# Mutating an antibody Fv against a Thiocapsa rosea protein

The target is a UDP binding domain-containing protein from Thiocapsa rosea.

Target sequence: MLNNSIGVCNSRVLVLGFAFKENCPDLRNTRVIDIIQALREYNIAVDCYDPWIDRTEAKQEYGLDCLPEAPAPGSYDAVILAVAHRDFIAMGATGIRNWAKPTSILYDVKSVLPVGSVDGRL

Starting Fv, numbered sequentially along each chain: VH: EVQLQQSGAELVKPGASVKLSCTASGFTYTNFYIHWVKQRPEQGLEWIGRINMKYGTIKYDPKFQGKATITADTSSNTAYLQLSSLTSEDTAVYYCAREGEDVYWGQGTTLTVSS VL: DIVLTQSQKFMSTSVGDRVSVTCKASQNVSYFLAWYQQKPGQSPKALIYSARARESGVPDRFTGSGSGTDFTLTISNVQSEDLAEYFCQQYNRLPFTFGGGTKLEIK

Here is the predicted structure of the unmutated complex.
């Protein structure tokens, strides 16, 4: 699952994207909830940010409180790109890493960022 | 191609209500947002709110709650903007815009509120 | 609400020149800023999303830059058809808000 140097119990992880697919507000049948739940079973603090979805619906359907806006820079130990929304692609690995601490891990679940720019592909 | 067709210009009296429409075409899915935007020359563009055309959930700018009511008919891909208790401040061009894979704007509807 | 300020309401330029339209946000909006073009008598047209990505069909002479609070739309090799008003819009936080606009005049 996670095979890195970050302390699991004290880690803060940002999951980018919650929608079922990219560039769409549809969150029915999303598998991203499984990723979030698995991380939380390891007592990892997980925030989810998706600029496309309806936060009220995410709360109603999945009990998930997504961030209302982009988080502060330097806030996370790891970032997981779970849905390849065009905004995230446009930011690139460099832009996404701005949300993470300097010694952080970026996982590209969708394999849409340049290979040398990410730390892992799930 | 994707098109947003808005209803025609309206001339109405203060105190009345009006219902503007926006019909989206050129695609076959219902999973997108329709936004409503007000434009006045000196106040520029103001976001009124949006509706999720698949789920019917609505968000408003608080400044327009009580003034604006957004509804939709998903079978016809039509969103509506109802404006109540009209005053001269409601005179503007009203646009709808589709937010989905791309962003498209309708042609606008001119509303004139005059005694 | 996040206020977007476009300090120059009017700008004048010549065909072939390079011009920059600025937008300043009252709060950090990350990269979630769009640019729109509105030609006289027309509805807005999307140019830039995510601060710097061009929408489909937008000429590469239009470039966006910046993040956080300070943003710029640059038009290189200005053409006569670029006569328009240009608006920034943030979509980081509801309610979405627009800049006041910058009218570009071509001499």
């Amino acid at each position: 699952m996670l095979n890195n140097s970050i302390g699991v119990c004290n880690s803060r992880v940002l999951v980018l994207g919650f929608a079922f697919k990219e560039n769409c507000p549809d969150l029915r049948n999303t598998r991203v909830i499984d990723i979030i739940q698995a991380l939380r079973e390891y007592n990892i603090a997980v925030d989810c940010y998706d600029p496309w979805i309806d936060r009220t619906e995410a709360k109603q359907e999945y009990g998930l409180d997504c961030l209302p806006e982009a988080p502060a820079p330097g806030s996370y130990d790891a970032v997981i790109l779970a849905v390849a929304h065009r905004d995230f692609i446009a930011m690139g690995a460099t832009g996404i890493r701005n949300w993470a601490k300097p010694t952080s891990i970026l996982y590209d679940v969708k394999s849409v960022l340049p290979v040398g720019s990410v730390d892992g592909r799930l | 191609e994707v098109q947003l067709q808005q209803s025609g210009a309206e001339l109405v009296k203060p105190g009345a209500s009006v219902k503007l429409s926006c019909t989206a075409s050129g695609f076959t899915y219902t999973n997108f947002y329709i936004h409503w935007v007000k434009q006045r020359p000196e106040q520029g563009l103001e976001w009124i709110g949006r509706i999720n055309m698949k789920y019917g959930t609505i968000k408003y700018d608080p400044k327009f709650q009580g003034k604006a009511t957004i509804t939709a008919d998903t079978s016809s891909n039509t969103a509506y903007l109802q404006l109540s208790s009209l005053t001269s401040e409601d005179t503007a061009v009203y646009y709808c815009a589709r937010e989905g894979e791309d962003v498209y704007w309708g042609q606008g509807t001119t509303l004139t509120v005059s005694s | 609400d996040i206020v977007l300020t476009q300090s120059q309401k009017f700008m004048s330029t010549s065909v072939g020149d390079r011009v920059s339209v600025t937008c300043k946000a009252s709060q950090n909006v990350s990269y979630f800023l769009a640019w729109y073009q509105q030609k006289p008598g027309q509805s807005p047209k999307a140019l830039i999303y995510s601060a710097r990505a061009r929408e489909s069909g937008v000429p590469d002479r239009f470039t966006g830059s910046g993040s956080g609070t300070d943003f710029t739309l640059t038009i290189s090799n200005v053409q006569s058809e670029d006569l328009a008003e240009y608006f920034c819009q943030q979509y980081n936080r509801l309610p979405f808000t627009f800049g006041g606009g910058t009218k570009l005049e071509i001499k």

Every structure and outcome here is a computational prediction, with nothing measured in the lab.

1. The first mutant combines VH K54T with VL R52S and Y91W. VH Lys54 forms a salt bridge with target Asp26, VL Arg52 hydrogen-bonds to the target's Met91 backbone, and VL Tyr91 packs and hydrogen-bonds against target Asp87. Predicted binding is essentially unchanged, so the starting design remains the current lead. Those polar links disappear, while the tryptophan lies against target Pro51 and Asp87. Either the links are worth little or the larger ring compensates.

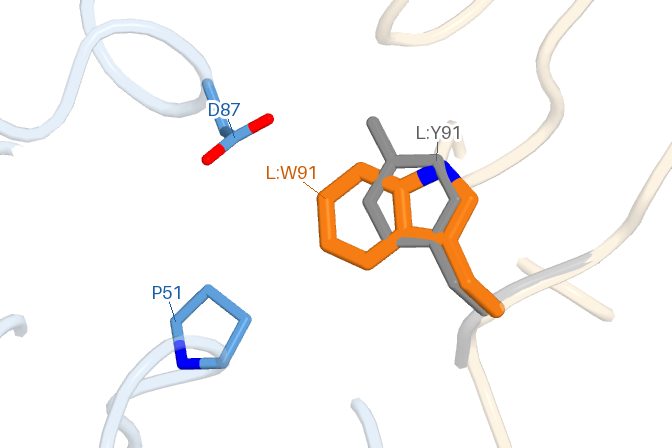
VL Y91W beside target Pro51 and Asp87, with the old side chain gray, the new one orange and target residues blue. Each close-up shows one of several predicted models, with close polar atoms joined by dashes; the text counts only contacts that most of the models share.

2. VH G100L comes with VL S30Q and R93M. VH Gly100 grazes target Asn23 and Trp52, VL Ser30 grazes target Ala70 and Trp99, and VL Arg93 pairs with target Glu69. Predicted binding is sharply reduced, and no reliable complex emerges. Methionine cannot preserve the charge pair, and leucine may crowd the glycine's site, but their effects cannot be separated.

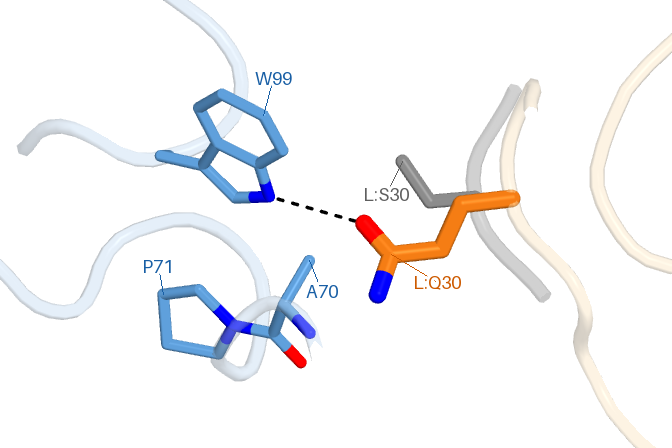
VL S30Q near target Ala70, Pro71 and Trp99.

3. VH F32Y and VL L94Y alter a phenylalanine that just brushes target Pro25 and a leucine with no persistent target contact. The pair leaves predicted binding about unchanged and is not kept. Neither tyrosine engages the target any further, although VH Lys59 loses its hydrogen bond to target Thr56. Both positions seem peripheral.

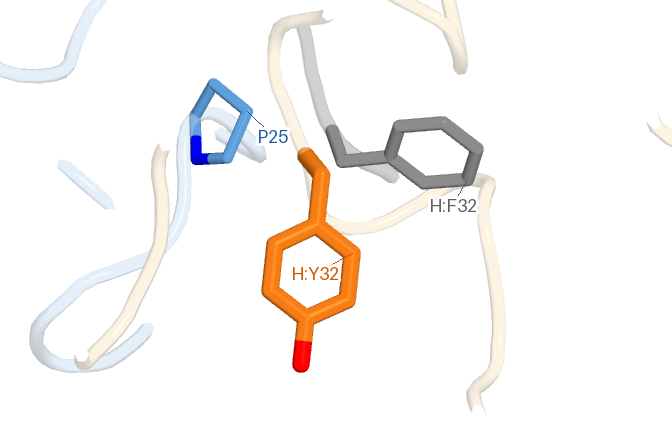
VH F32Y near target Pro25.

4. Next are VH G100Y and VL Y31R and Y49R. Besides the lightly contacting glycine, these replace VL Tyr31, which rests on target Met91 and Gly95 and hydrogen-bonds to Asn98, and framework VL Tyr49, which lies against target Arg86. Predicted binding is greatly reduced, with no dependable pose. An arginine facing target Arg86 could be repelled, and bulk at VH 100 is again a suspect.

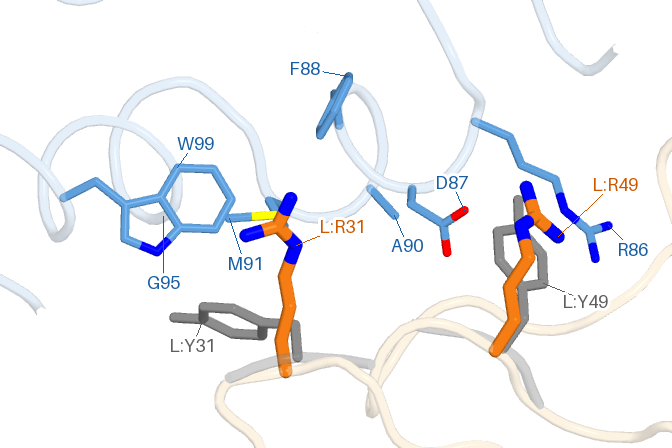
VL Y31R and Y49R, superimposed on the earlier pose, near target Arg86, Asp87, Met91 and Trp99.

5. VH Y33F joins VL F32Y and N92R. VH Tyr33 contacts target Pro25 and hydrogen-bonds to the backbone of Trp52 and Asp54. VL Phe32 sits among target Tyr49, Pro51, Ala70, Asp87 and Trp99, while VL Asn92 bonds to the target's Ala70 backbone. Here predicted binding is severely reduced, and the Fv cannot be placed with confidence. Removing a bonded hydroxyl, adding one to a largely hydrophobic site, or lengthening the asparagine could each be responsible.

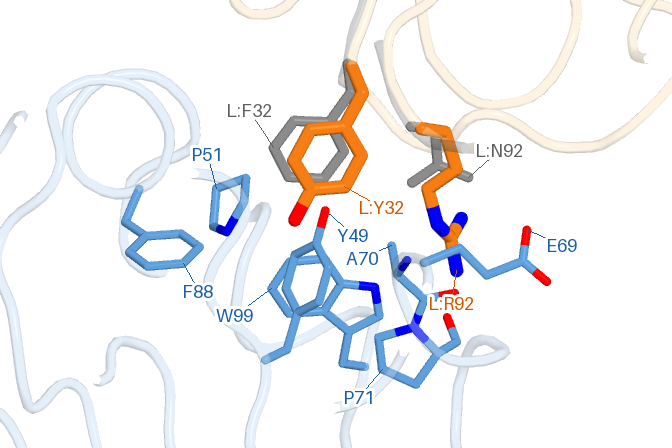
VL F32Y and N92R, superimposed on the earlier pose, near target Tyr49, Pro51, Glu69, Ala70 and Trp99.

6. VH T30N changes a CDR-H1 threonine that makes no lasting target contact. Predicted binding is improved, and this mutant becomes the current lead. The asparagine also stays off the target, but VH Tyr29 now packs against target Lys21 and VH Glu101 forms a salt bridge with it, while the VH Lys54 bridge to target Asp26 goes. The benefit is probably indirect, perhaps through a resettling of the loop.

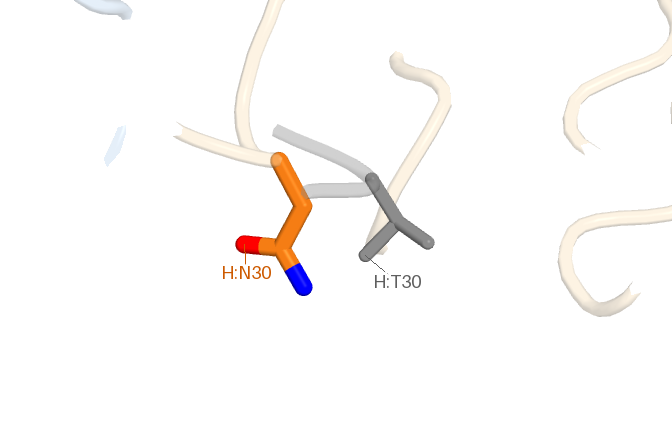
VH T30N, with no target residue close enough to draw.

7. VH Y33L is paired with VH E101D. In the current lead, the tyrosine touches target Pro25 and bonds to the Trp52 backbone, while the glutamate pairs with target Lys21 and bonds through its own backbone to Arg86. The result is heavily reduced predicted binding, without a credible pose. Leucine lacks both ring and hydroxyl, and the shorter aspartate may fall short of the lysine.

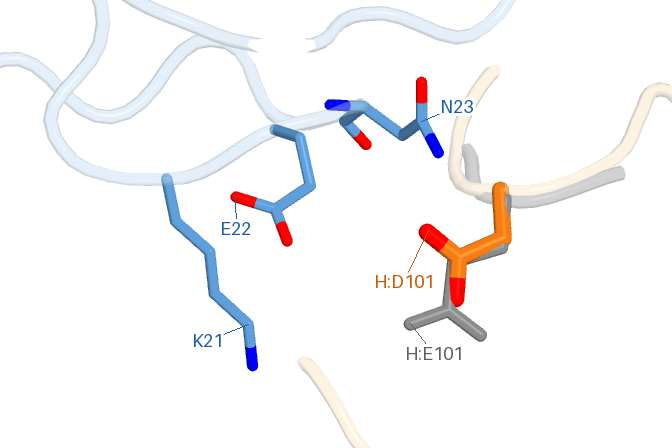
VH E101D near target Lys21, Glu22 and Asn23.

8. VH Y33F returns, now with VL S50T and E55N. Along with the tyrosine's backbone bond, this involves VL Ser50, hydrogen-bonded to the target's Asp87 backbone, and VL Glu55, salt-bridged to target Arg86. Predicted binding is reduced drastically, and the placement is uncertain. The missing hydroxyl is a recurring suspect, though neutralizing the arginine's partner or branching the serine could also matter.

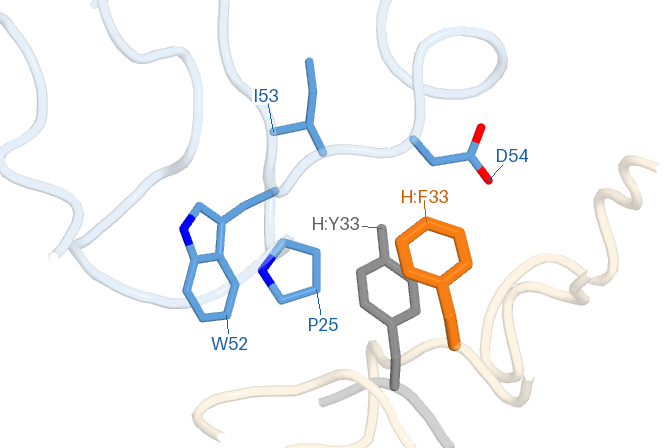
VH Y33F near target Pro25, Trp52, Ile53 and Asp54.

9. This mutant carries VH E99M with VL S30F and R52T. VH Glu99 lies against target Trp52, VL Ser30 skims target Ala70 and Trp99, and VL Arg52 bonds to the backbone of target Ala90 and Met91. Together they give improved predicted binding, and all are carried forward. The methionine keeps the Trp52 contact, the phenylalanine covers target Ala70, Pro73 and Trp99, and the threonine lets go of the target. VH Tyr33 also trades target Pro25 for packing on Asp54 and a hydrogen bond to Glu57. Better matching of nonpolar surfaces is a plausible explanation.

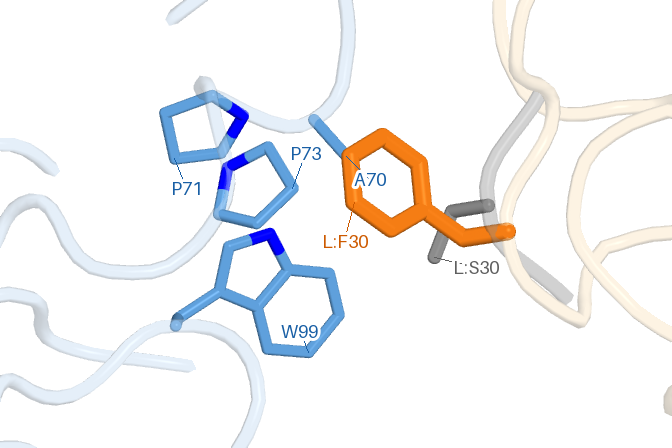
VL S30F beside target Ala70, Pro71, Pro73 and Trp99.

10. VL F96N replaces a CDR-L3 ring that packs against target Trp52. With this mutation alone, predicted binding is strongly reduced and no convincing complex forms. A small polar amide presumably cannot cover the indole as phenylalanine does.

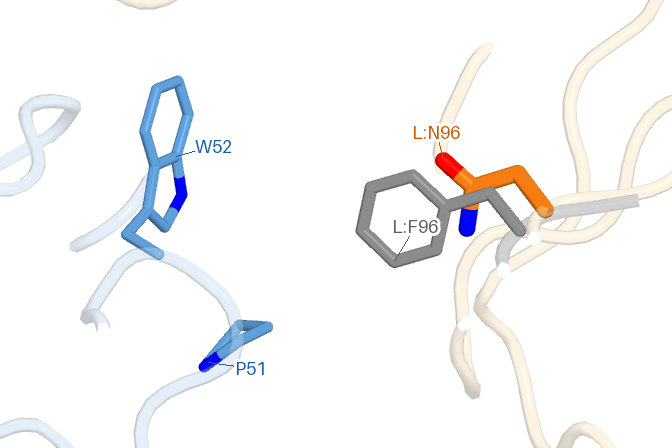
VL F96N near target Pro51 and Trp52.

11. VL Y31F and Y49D alter the tyrosines resting on target Met91 and Arg86, respectively. Predicted binding is much reduced, leaving no trustworthy pose. Aspartate complements the arginine's charge but offers little surface to pack against, which may be the problem. The hydroxyl lost at VL 31 could also contribute.

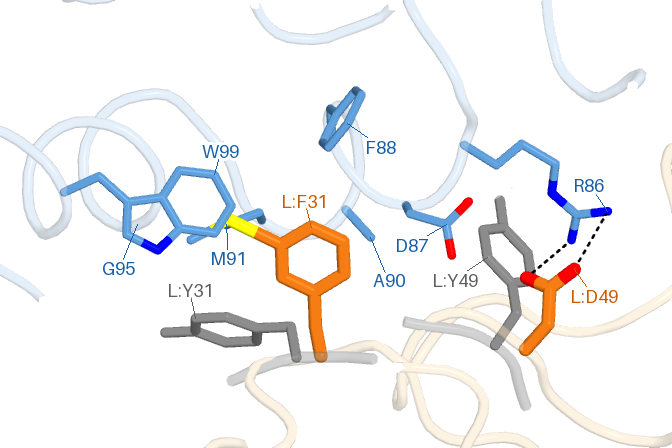
VL Y31F and Y49D near target Arg86, Asp87, Met91 and Trp99.

12. VH Y33R accompanies VL Y49E. The VH tyrosine now packs and hydrogen-bonds against target Asp54 and Glu57, and the VL tyrosine still meets target Arg86. Again predicted binding is steeply reduced, with the pose unresolved. Both replacements offer complementary charge, so ring shape probably matters more at one or both sites.

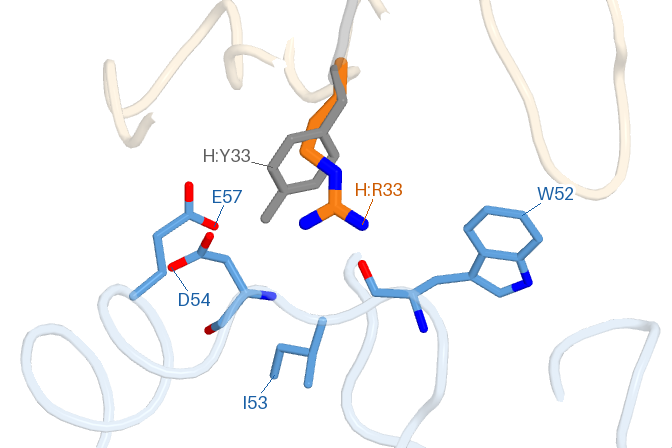
VH Y33R, superimposed on the earlier pose, near target Trp52, Ile53, Asp54 and Glu57.

13. VH M99E and VL F30S restore the starting residues where methionine contacts target Trp52 and phenylalanine covers target Ala70, Pro73 and Trp99. Predicted binding is reduced, so the current lead stands. The glutamate still reaches Trp52, but the serine hardly meets its patch, and VH Tyr33 loses its Asp54 packing and Glu57 bond. Since VL Thr52 remains, the earlier gain likely owes something to one or both hydrophobic residues.

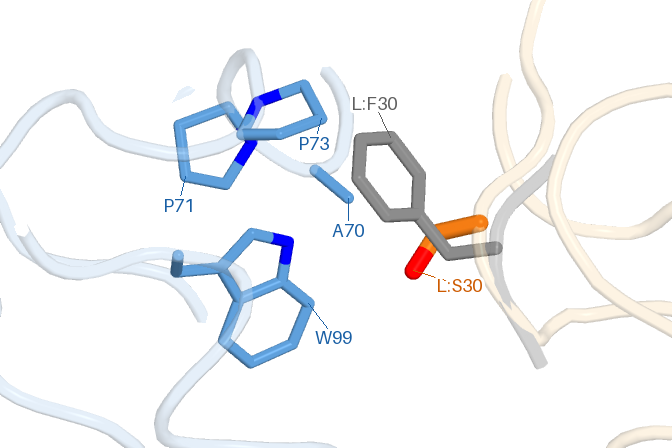
VL F30S near target Ala70, Pro71, Pro73 and Trp99.

14. VH Y29S and Y55F change one tyrosine lying against target Glu22 and another against target Glu57 and Glu61. Predicted binding is improved, making this the current lead. The serine contacts target Phe20, while the phenylalanine retains the packing on both glutamates, suggesting that the hydroxyl is dispensable there. A smaller residue at VH 29 may let CDR-H1 fit better, but neither mutation is tested alone.

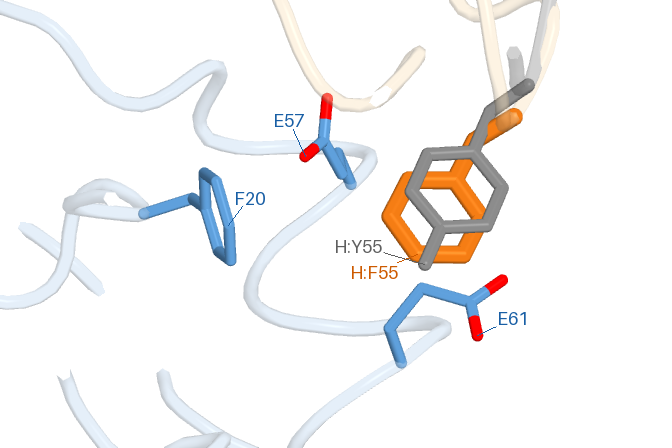
VH Y55F near target Phe20, Glu57 and Glu61.

That last mutant is the best overall, with predicted binding greatly improved over the start. It carries VH Y29S, T30N, Y55F and E99M, and VL S30F and R52T.

Final Fv: VH: EVQLQQSGAELVKPGASVKLSCTASGFTSNNFYIHWVKQRPEQGLEWIGRINMKFGTIKYDPKFQGKATITADTSSNTAYLQLSSLTSEDTAVYYCARMGEDVYWGQGTTLTVSS VL: DIVLTQSQKFMSTSVGDRVSVTCKASQNVFYFLAWYQQKPGQSPKALIYSATARESGVPDRFTGSGSGTDFTLTISNVQSEDLAEYFCQQYNRLPFTFGGGTKLEIK

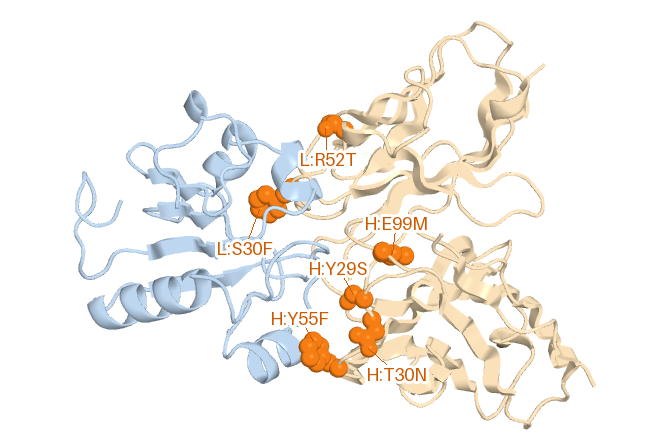
The final complex, with the target pale blue, the Fv pale orange and side chains differing from the start as orange spheres.

The predictions favor nonpolar cover for the target's exposed rings. Target Trp52 is met by VL Phe96, the best-isolated requirement, along with VL Tyr91 and VH Met99. The surface around target Pro51, Pro73, Met91 and Trp99 suits the aromatic run of VL Phe30, Tyr31 and Phe32.

Polar partners surround this packing in the modelled complex. Target Asp54 and Glu57 take hydrogen bonds from VH Tyr33, and Asp54 also pairs with VH Arg50 and Lys59. Target Arg86 meets the ring of VL Tyr49, the charge of VL Glu55 and the backbone of VH Gly100 and Glu101, while target Glu69 pairs with VL Arg93. In CDR-H1, the predictions favor Asn30 and accommodate a small Ser29.

They argue against a small polar residue at VL 96, bulk at VH 100, replacing VH Tyr33, and trading VL Tyr49 for a charge, even a complementary one. All but the first of these warnings rest on combined mutations and are less certain.